# Mutating a minibinder against glycine cleavage system H protein

Target, the glycine cleavage system H protein from Paenibacillaceae: MEIVQEYKYSEGHIWVRIDGNRATIGLTDFAQEEFGIIVFIELPEVGEKLTAGEPLGSMESVKTVTELYAPLSGQVLDINRELGSNPGLINMSPYHKGWILTMALEDPSELDGLWDAARYEQTYAHE

Starting binder: PPPLTPEEQEAVLDYRVRLQFESIALRAKIRELKKKEERSEEEEALIAEYRRAIEERRLLMIAVIKTARARGFEQQKFTPEKAERYAAAKAQ

The two are predicted to dock like this:
Amino acid sequence: MEIVQEYKYSEGHIWVRIDGNRATIGLTDFAQEEFGIIVFIELPEVGEKLTAGEPLGSMESVKTVTELYAPLSGQVLDINRELGSNPGLINMSPYHKGWILTMALEDPSELDGLWDAARYEQTYAHE
Amino acid sequence: PPPLTPEEQEAVLDYRVRLQFESIALRAKIRELKKKEERSEEEEALIAEYRRAIEERRLLMIAVIKTARARGFEQQKFTPEKAERYAAAKAQ
């Protein structure tokens, strides 16, 4: 399992990179491996308000369809528009080119509910 | 069962795309309702109804994927044709 030690993680397989009062999110390497080749992703709109724990969009792979859950509450600042035509970037480069969106944080205290890399790895890679 | 014909494969892809965009439209309705700071019990019930409809479509898409795979069809990679179809539908 490839992991970025500096990132935070949700139980729903979303990595989070914090940059001041902003966050960038994407899908973990573990999750893209489990889901298979991603063929479609539904993204929220720029300006949309996300609520932690609620769906932000959906993703279809060759194997399944799943909802993506917001890891934090806040307003969408930008989306990765390359994913509209090339969702496979999530498979090829989950922590870099496969980023999904950036958002402004509404409630920084929600960061306390995210997992560090060790907890995420222990939960999903260790069985 | 025999493999899906090219026409059947296209129909499967069309149906999956349609279900996805119906789900997108339902999420847009939820988003519009959630712009209000206070919502009536009826409005909360509508949100729940739309969530259920989205889940029903997700399960249908999974069933279609599973059925198609059993008949030898699995989209293995992103294609320019599919990208164009999703982009055009999303622009609607």

Nothing here was measured; all structures and effects on binding are computed predictions.

1. Binder Gln20, in helix 1, rests against target Phe40. What does Gln20Arg do?

Prediction: Predicted affinity rises sharply, and this variant becomes the parent, the design on which further mutations are made. Arg20 keeps the Phe40 contact and adds a salt bridge to target Glu60. Its long stem and positive tip probably suit an aromatic ring beside an acid.

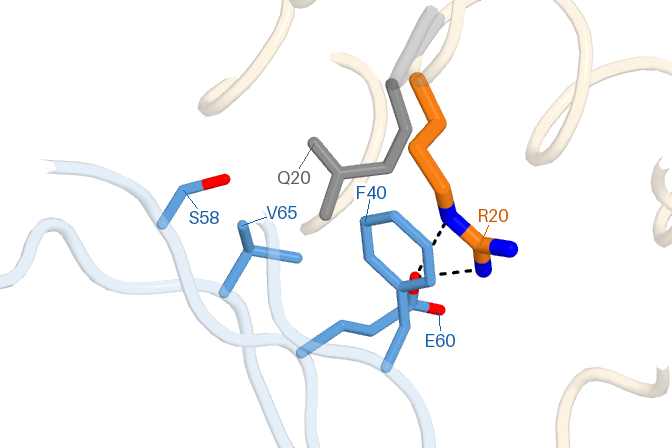
Gln20Arg near target Phe40 and Glu60, with the old side chain gray, the new one orange and target residues blue. In every panel, a dashed line is a polar contact in that particular model; the description keeps to bonds found in a majority of the models.

2. In helix 1, binder Arg16 forms a salt bridge with target Glu60, while Lys29 has no lasting contact. How does Arg16Tyr+Lys29Leu fare?

Prediction: The pair is expected to enhance affinity and is carried forward. Tyr16 both hydrogen-bonds to Glu60 and lies against it, while Leu29 stays out of the interface. With Arg20 already pairing with that acid, tyrosine may be more useful than another charge, though neither mutation is tested alone.

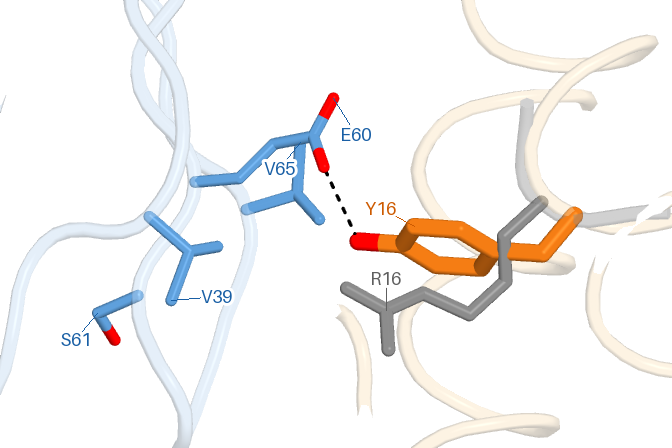
Arg16Tyr with target Val39, Glu60, Ser61 and Val65.

3. Binder Arg20 engages target Phe40 and Glu60, Ile65 in helix 2 meets target Lys63 and Thr64, and Gln75 in helix 3 touches target Val39 and the Ser61 backbone. What follows from Arg20Leu+Ile65Asn+Gln75Tyr?

Prediction: This is a far poorer predicted binder, so the parent stays. No reliable binding arrangement emerges. Leucine cannot form the Glu60 salt bridge, a plausible cause, but the other mutations may contribute.

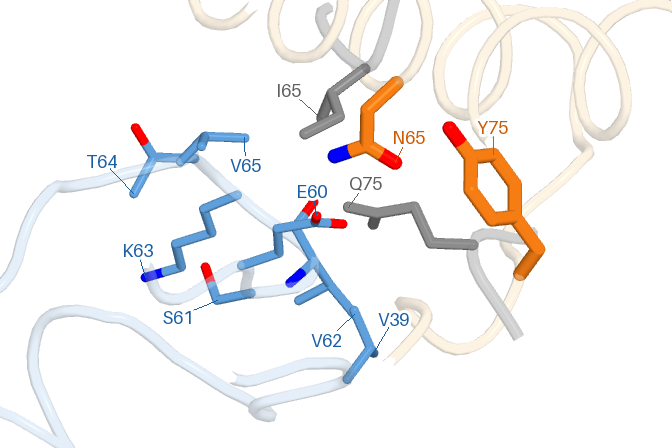
Ile65Asn and Gln75Tyr, overlaid on the parent's pose, with target Val39, Ser61, Lys63 and Thr64.

4. Binder Met61, in helix 2, lies against target Glu60 and Val65. What is the effect of Met61Trp?

Prediction: Predicted affinity falls steeply, and methionine is retained. Trp61 touches the same residues plus target Thr64, but binder Arg58 loses its backbone hydrogen bond to target Val65, and binder Ile62 loses its packing there. The bulky ring may displace its neighbours.

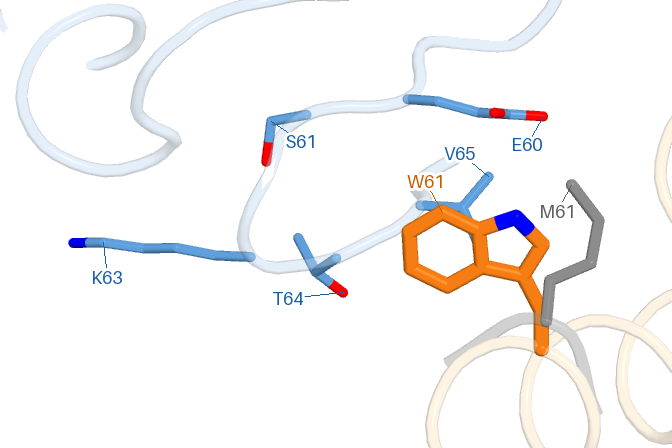
Met61Trp beside target Glu60, Thr64 and Val65.

5. Along helix 2, binder Met61 touches target Glu60 and Val65, Ile62 touches target Thr64 and Val65, and Arg69 hydrogen-bonds to the backbone of target Val62. What happens with Met61Phe+Ile62Val+Arg69Pro?

Prediction: The variant is predicted to bind much more weakly and is dropped. Phe61 keeps methionine's partners, but the binder's shorter Val62 only grazes the target, and Pro69 makes no stable contact. Looser packing and proline's tendency to disrupt helices could both matter.

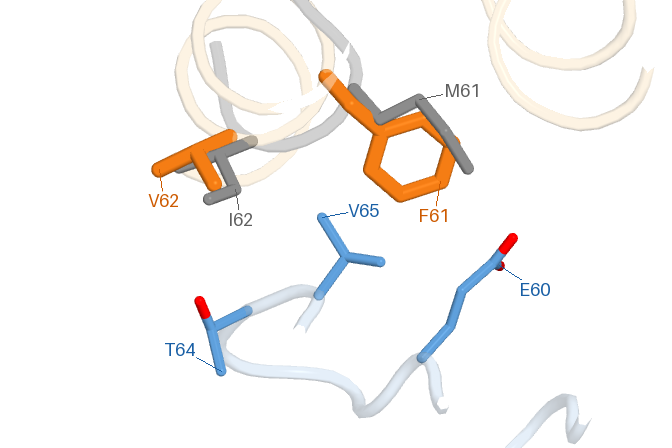
Met61Phe and Ile62Val with target Glu60, Thr64 and Val65.

6. Binder Arg58, in helix 2, leans on target Val65 and hydrogen-bonds to its backbone. How does Arg58Tyr compare with the parent?

Prediction: It is expected to reduce affinity greatly, so Arg58 stays. Tyrosine contacts target Val65 and Glu67 but lacks the hydrogen bond. Ring packing apparently cannot replace that bond, or perhaps the positive charge near an acidic surface.

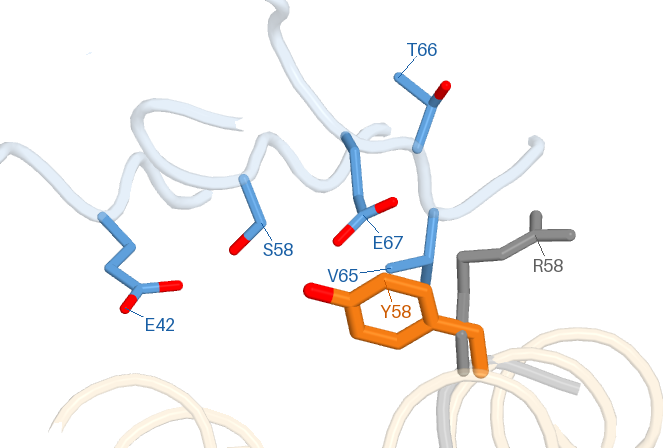
Arg58Tyr near target Val65, Thr66 and Glu67.

7. Binder Gln9, in helix 1, has no persistent partner on the target. What does Gln9Arg change?

Prediction: Predicted affinity is about the same, and the parent stands. Arg9 also finds no partner, suggesting that added positive charge does little away from the interface. Binder Gln75 loses its contacts with target Val39 and Ser61 at no evident cost.

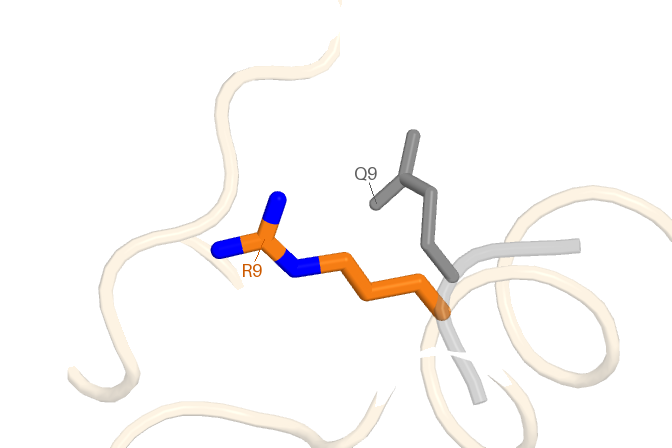
Gln9Arg, with no target residue near enough to draw.

8. Binder Arg20 contacts target Phe40 and Glu60, Arg69 contacts target Val62, and Gln75 contacts target Val39 and Ser61. What comes of Arg20Met+Arg69Asn+Gln75Leu?

Prediction: Predicted affinity falls a long way, and the mutations are discarded. The variant cannot be placed on the target with confidence. Methionine offers a flexible chain without arginine's charge, so losing the Glu60 salt bridge is again a suspect, although this step does not isolate it.

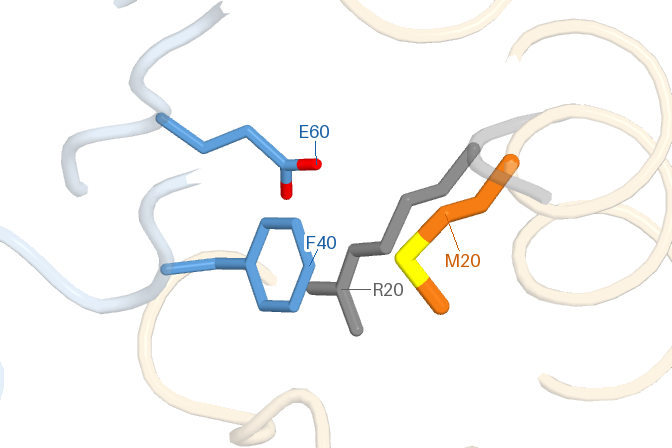
Arg20Met, overlaid on the parent's pose, with target Phe40 and Glu60.

9. Binder Lys82, in helix 3, makes no sustained contact with the target. How does Lys82Tyr fare?

Prediction: The variant is predicted to bind about as tightly as the parent, which is kept. The binder shifts and its Gln75 loses hold of target Val39 and Ser61, but Tyr82 remains outside the interface, probably explaining the lack of effect.

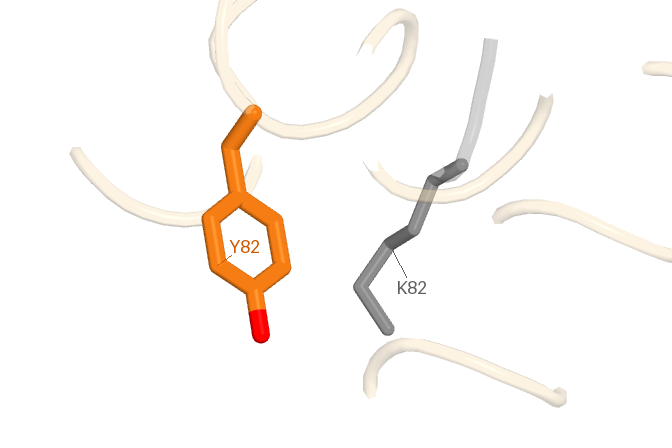
Lys82Tyr, with the parent overlaid on the variant's pose and no target residue close enough to show.

10. In helix 1, binder Arg27 forms salt bridges with target Glu42 and Glu67, and Lys34 pairs with target Glu54. What does Arg27Gln+Lys34Arg do?

Prediction: The result is a much poorer predicted binder and is set aside. Arg34 preserves the Glu54 pairing, whereas Gln27 touches Glu42 without forming salt bridges. The missing charge at position 27 is the likelier cause, though the mutations are not separated.

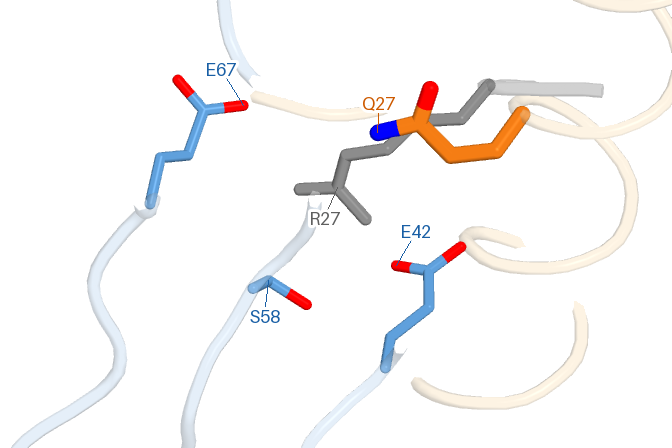
Arg27Gln with target Glu42, Ser58 and Glu67.

11. Binder Arg69 sits against target Val62 and donates a hydrogen bond to its backbone. What is the effect of Arg69Ser?

Prediction: Predicted affinity holds roughly steady, and the parent is unchanged. Serine makes no lasting contact, so arginine's interactions here seem dispensable. A hydrogen bond can yield little when it merely replaces one to water.

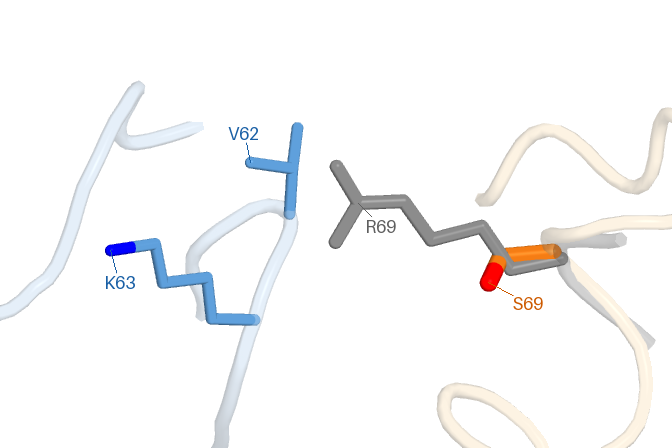
Arg69Ser near target Val62 and Lys63.

12. Binder Arg69 contacts target Val62, Gln75 contacts target Val39 and the Ser61 backbone, and Lys82 has no steady partner. What follows from Arg69Ser+Gln75Ile+Lys82Tyr?

Prediction: This variant is predicted to bind more tightly and becomes the parent. None of the new side chains holds a target contact, but binder Gln76 now meets target Val39, and binder Arg51 pairs with target Glu54. Since Arg69Ser and Lys82Tyr are each neutral alone, Gln75Ile or the combination may act indirectly. The contacts do not fully explain the gain.

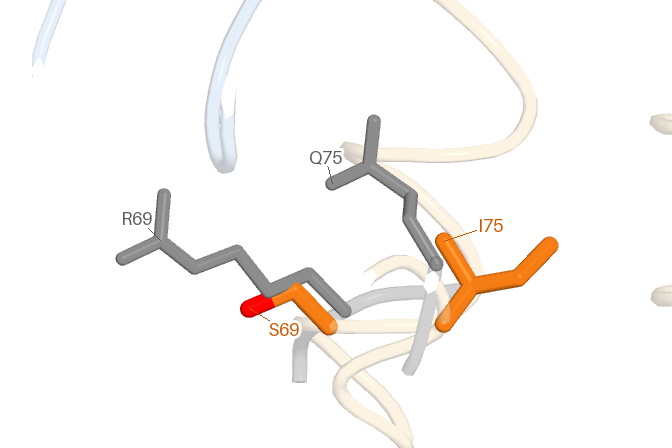
Gln75Ile and Arg69Ser, with the earlier binder overlaid on the variant's pose and no target residue within drawing range.

13. Binder Met61 rests on target Glu60 and Val65, Ile65 rests on target Lys63 and Thr64, and Pro80 in helix 3 brushes target Val39. How does Met61Arg+Ile65His+Pro80Trp compare?

Prediction: These mutations are expected to reduce affinity substantially and are not kept. Arg61 forms a salt bridge with target Glu60, His65 hydrogen-bonds to the target's Val62 backbone, and Trp80 skims target Gly84. Binder Ile62 loses contact with target Thr64. The new polar interactions may be a poor trade for nonpolar packing, though no single mutation can be blamed.

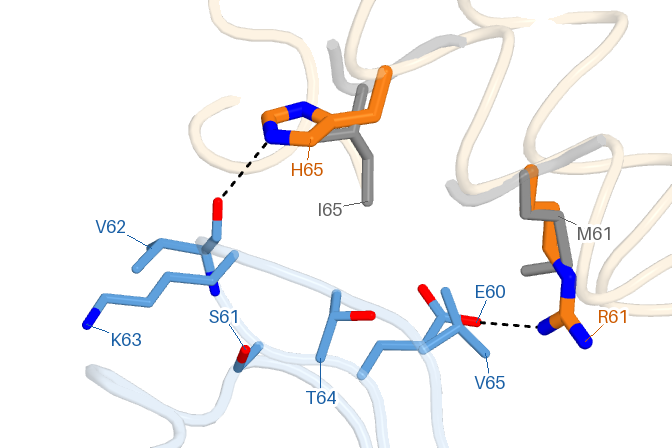
Ile65His and Met61Arg along target residues Glu60 to Val65.

14. In helix 1, binder Arg20 engages target Phe40 and Glu60, while Arg31 forms salt bridges with target Glu45 and Glu48. What happens with Arg20Gln+Arg31Leu?

Prediction: Predicted affinity falls sharply, leaving the parent in place. No dependable model of the complex results. The starting binder does dock with Gln20, so removing Arg31's charge may compound the loss, although the two designs also differ elsewhere.

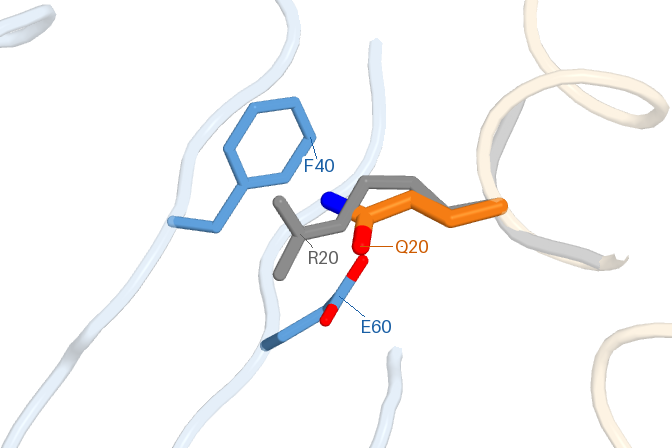
Arg20Gln, overlaid on the parent's pose, with target Phe40 and Glu60.

15. Binder Ile65 nestles against Lys63 and Thr64 in a target loop. What does Ile65Tyr do?

Prediction: The variant is predicted to bind far more weakly, so isoleucine remains. Tyr65 touches target Val62 and Lys63 and hydrogen-bonds to the Val62 backbone, but neither it nor binder Ile62 contacts target Thr64. Isoleucine's shape seems to matter more than an added hydrogen bond, consistent with the variants carrying asparagine or histidine here.

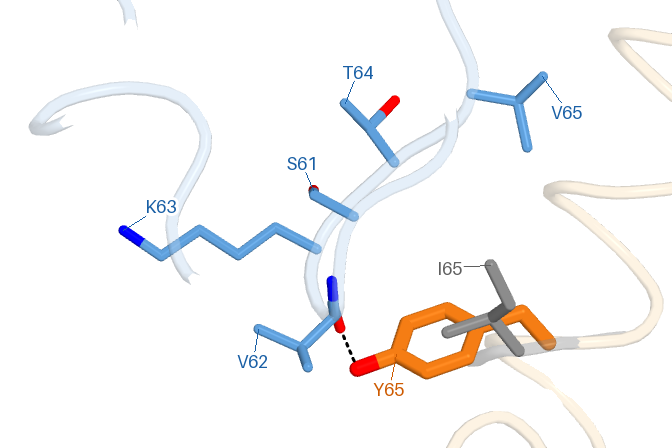
Ile65Tyr beside target Val62, Lys63 and Thr64.

16. Binder Arg20 lies on target Phe40 and pairs with target Glu60. What is the effect of Arg20Ile?

Prediction: This is a far poorer predicted binder, and the parent is retained. Its position on the target is uncertain. Isoleucine lacks both reach and charge, and every variant that removes Arg20 fares similarly, suggesting that nonpolar contact alone is insufficient here.

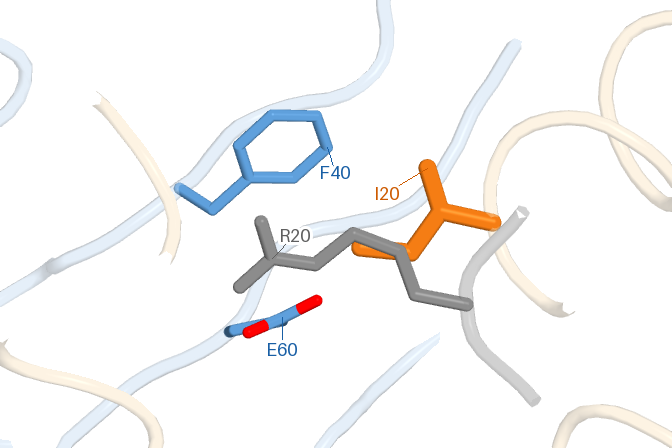
Arg20Ile with target Phe40 and Glu60.

The best design comes from step 12 and is predicted to bind far more tightly than the start. It carries Arg16Tyr+Gln20Arg+Lys29Leu+Arg69Ser+Gln75Ile+Lys82Tyr.

Final binder: PPPLTPEEQEAVLDYYVRLRFESIALRALIRELKKKEERSEEEEALIAEYRRAIEERRLLMIAVIKTASARGFEIQKFTPEYAERYAAAKAQ

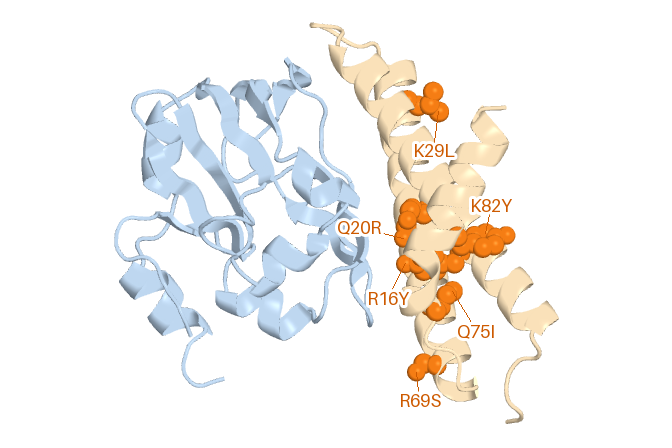
The whole final complex, with the target pale blue, the binder pale orange and side chains that differ from the start as orange spheres.

Against this target, the predictions favor positive side chains on binder helix 1 that reach specific glutamates. Arg20, spanning target Phe40 and Glu60, has the clearest support. Arg27, facing target Glu42 and Glu67, and Arg31, facing target Glu45 and Glu48, also appear important, as does Tyr16 beside target Glu60, though their evidence comes from combined mutations. Binder Ile24 covers target Phe40 and Glu42 but is untested.

On helix 2, the predictions favor Arg58 for its hydrogen bond to the target's Val65 backbone, and medium-sized nonpolar residues, Met61, Ile62 and Ile65, against the target stretch from Glu60 to Val65. Binder positions 9, 69, 75 and 82 tolerate at least some change. The changes to avoid are removing the paired arginines of helix 1, placing aromatic rings at 58, 61 or 65, and probably exchanging helix 2's nonpolar packing for polar contacts.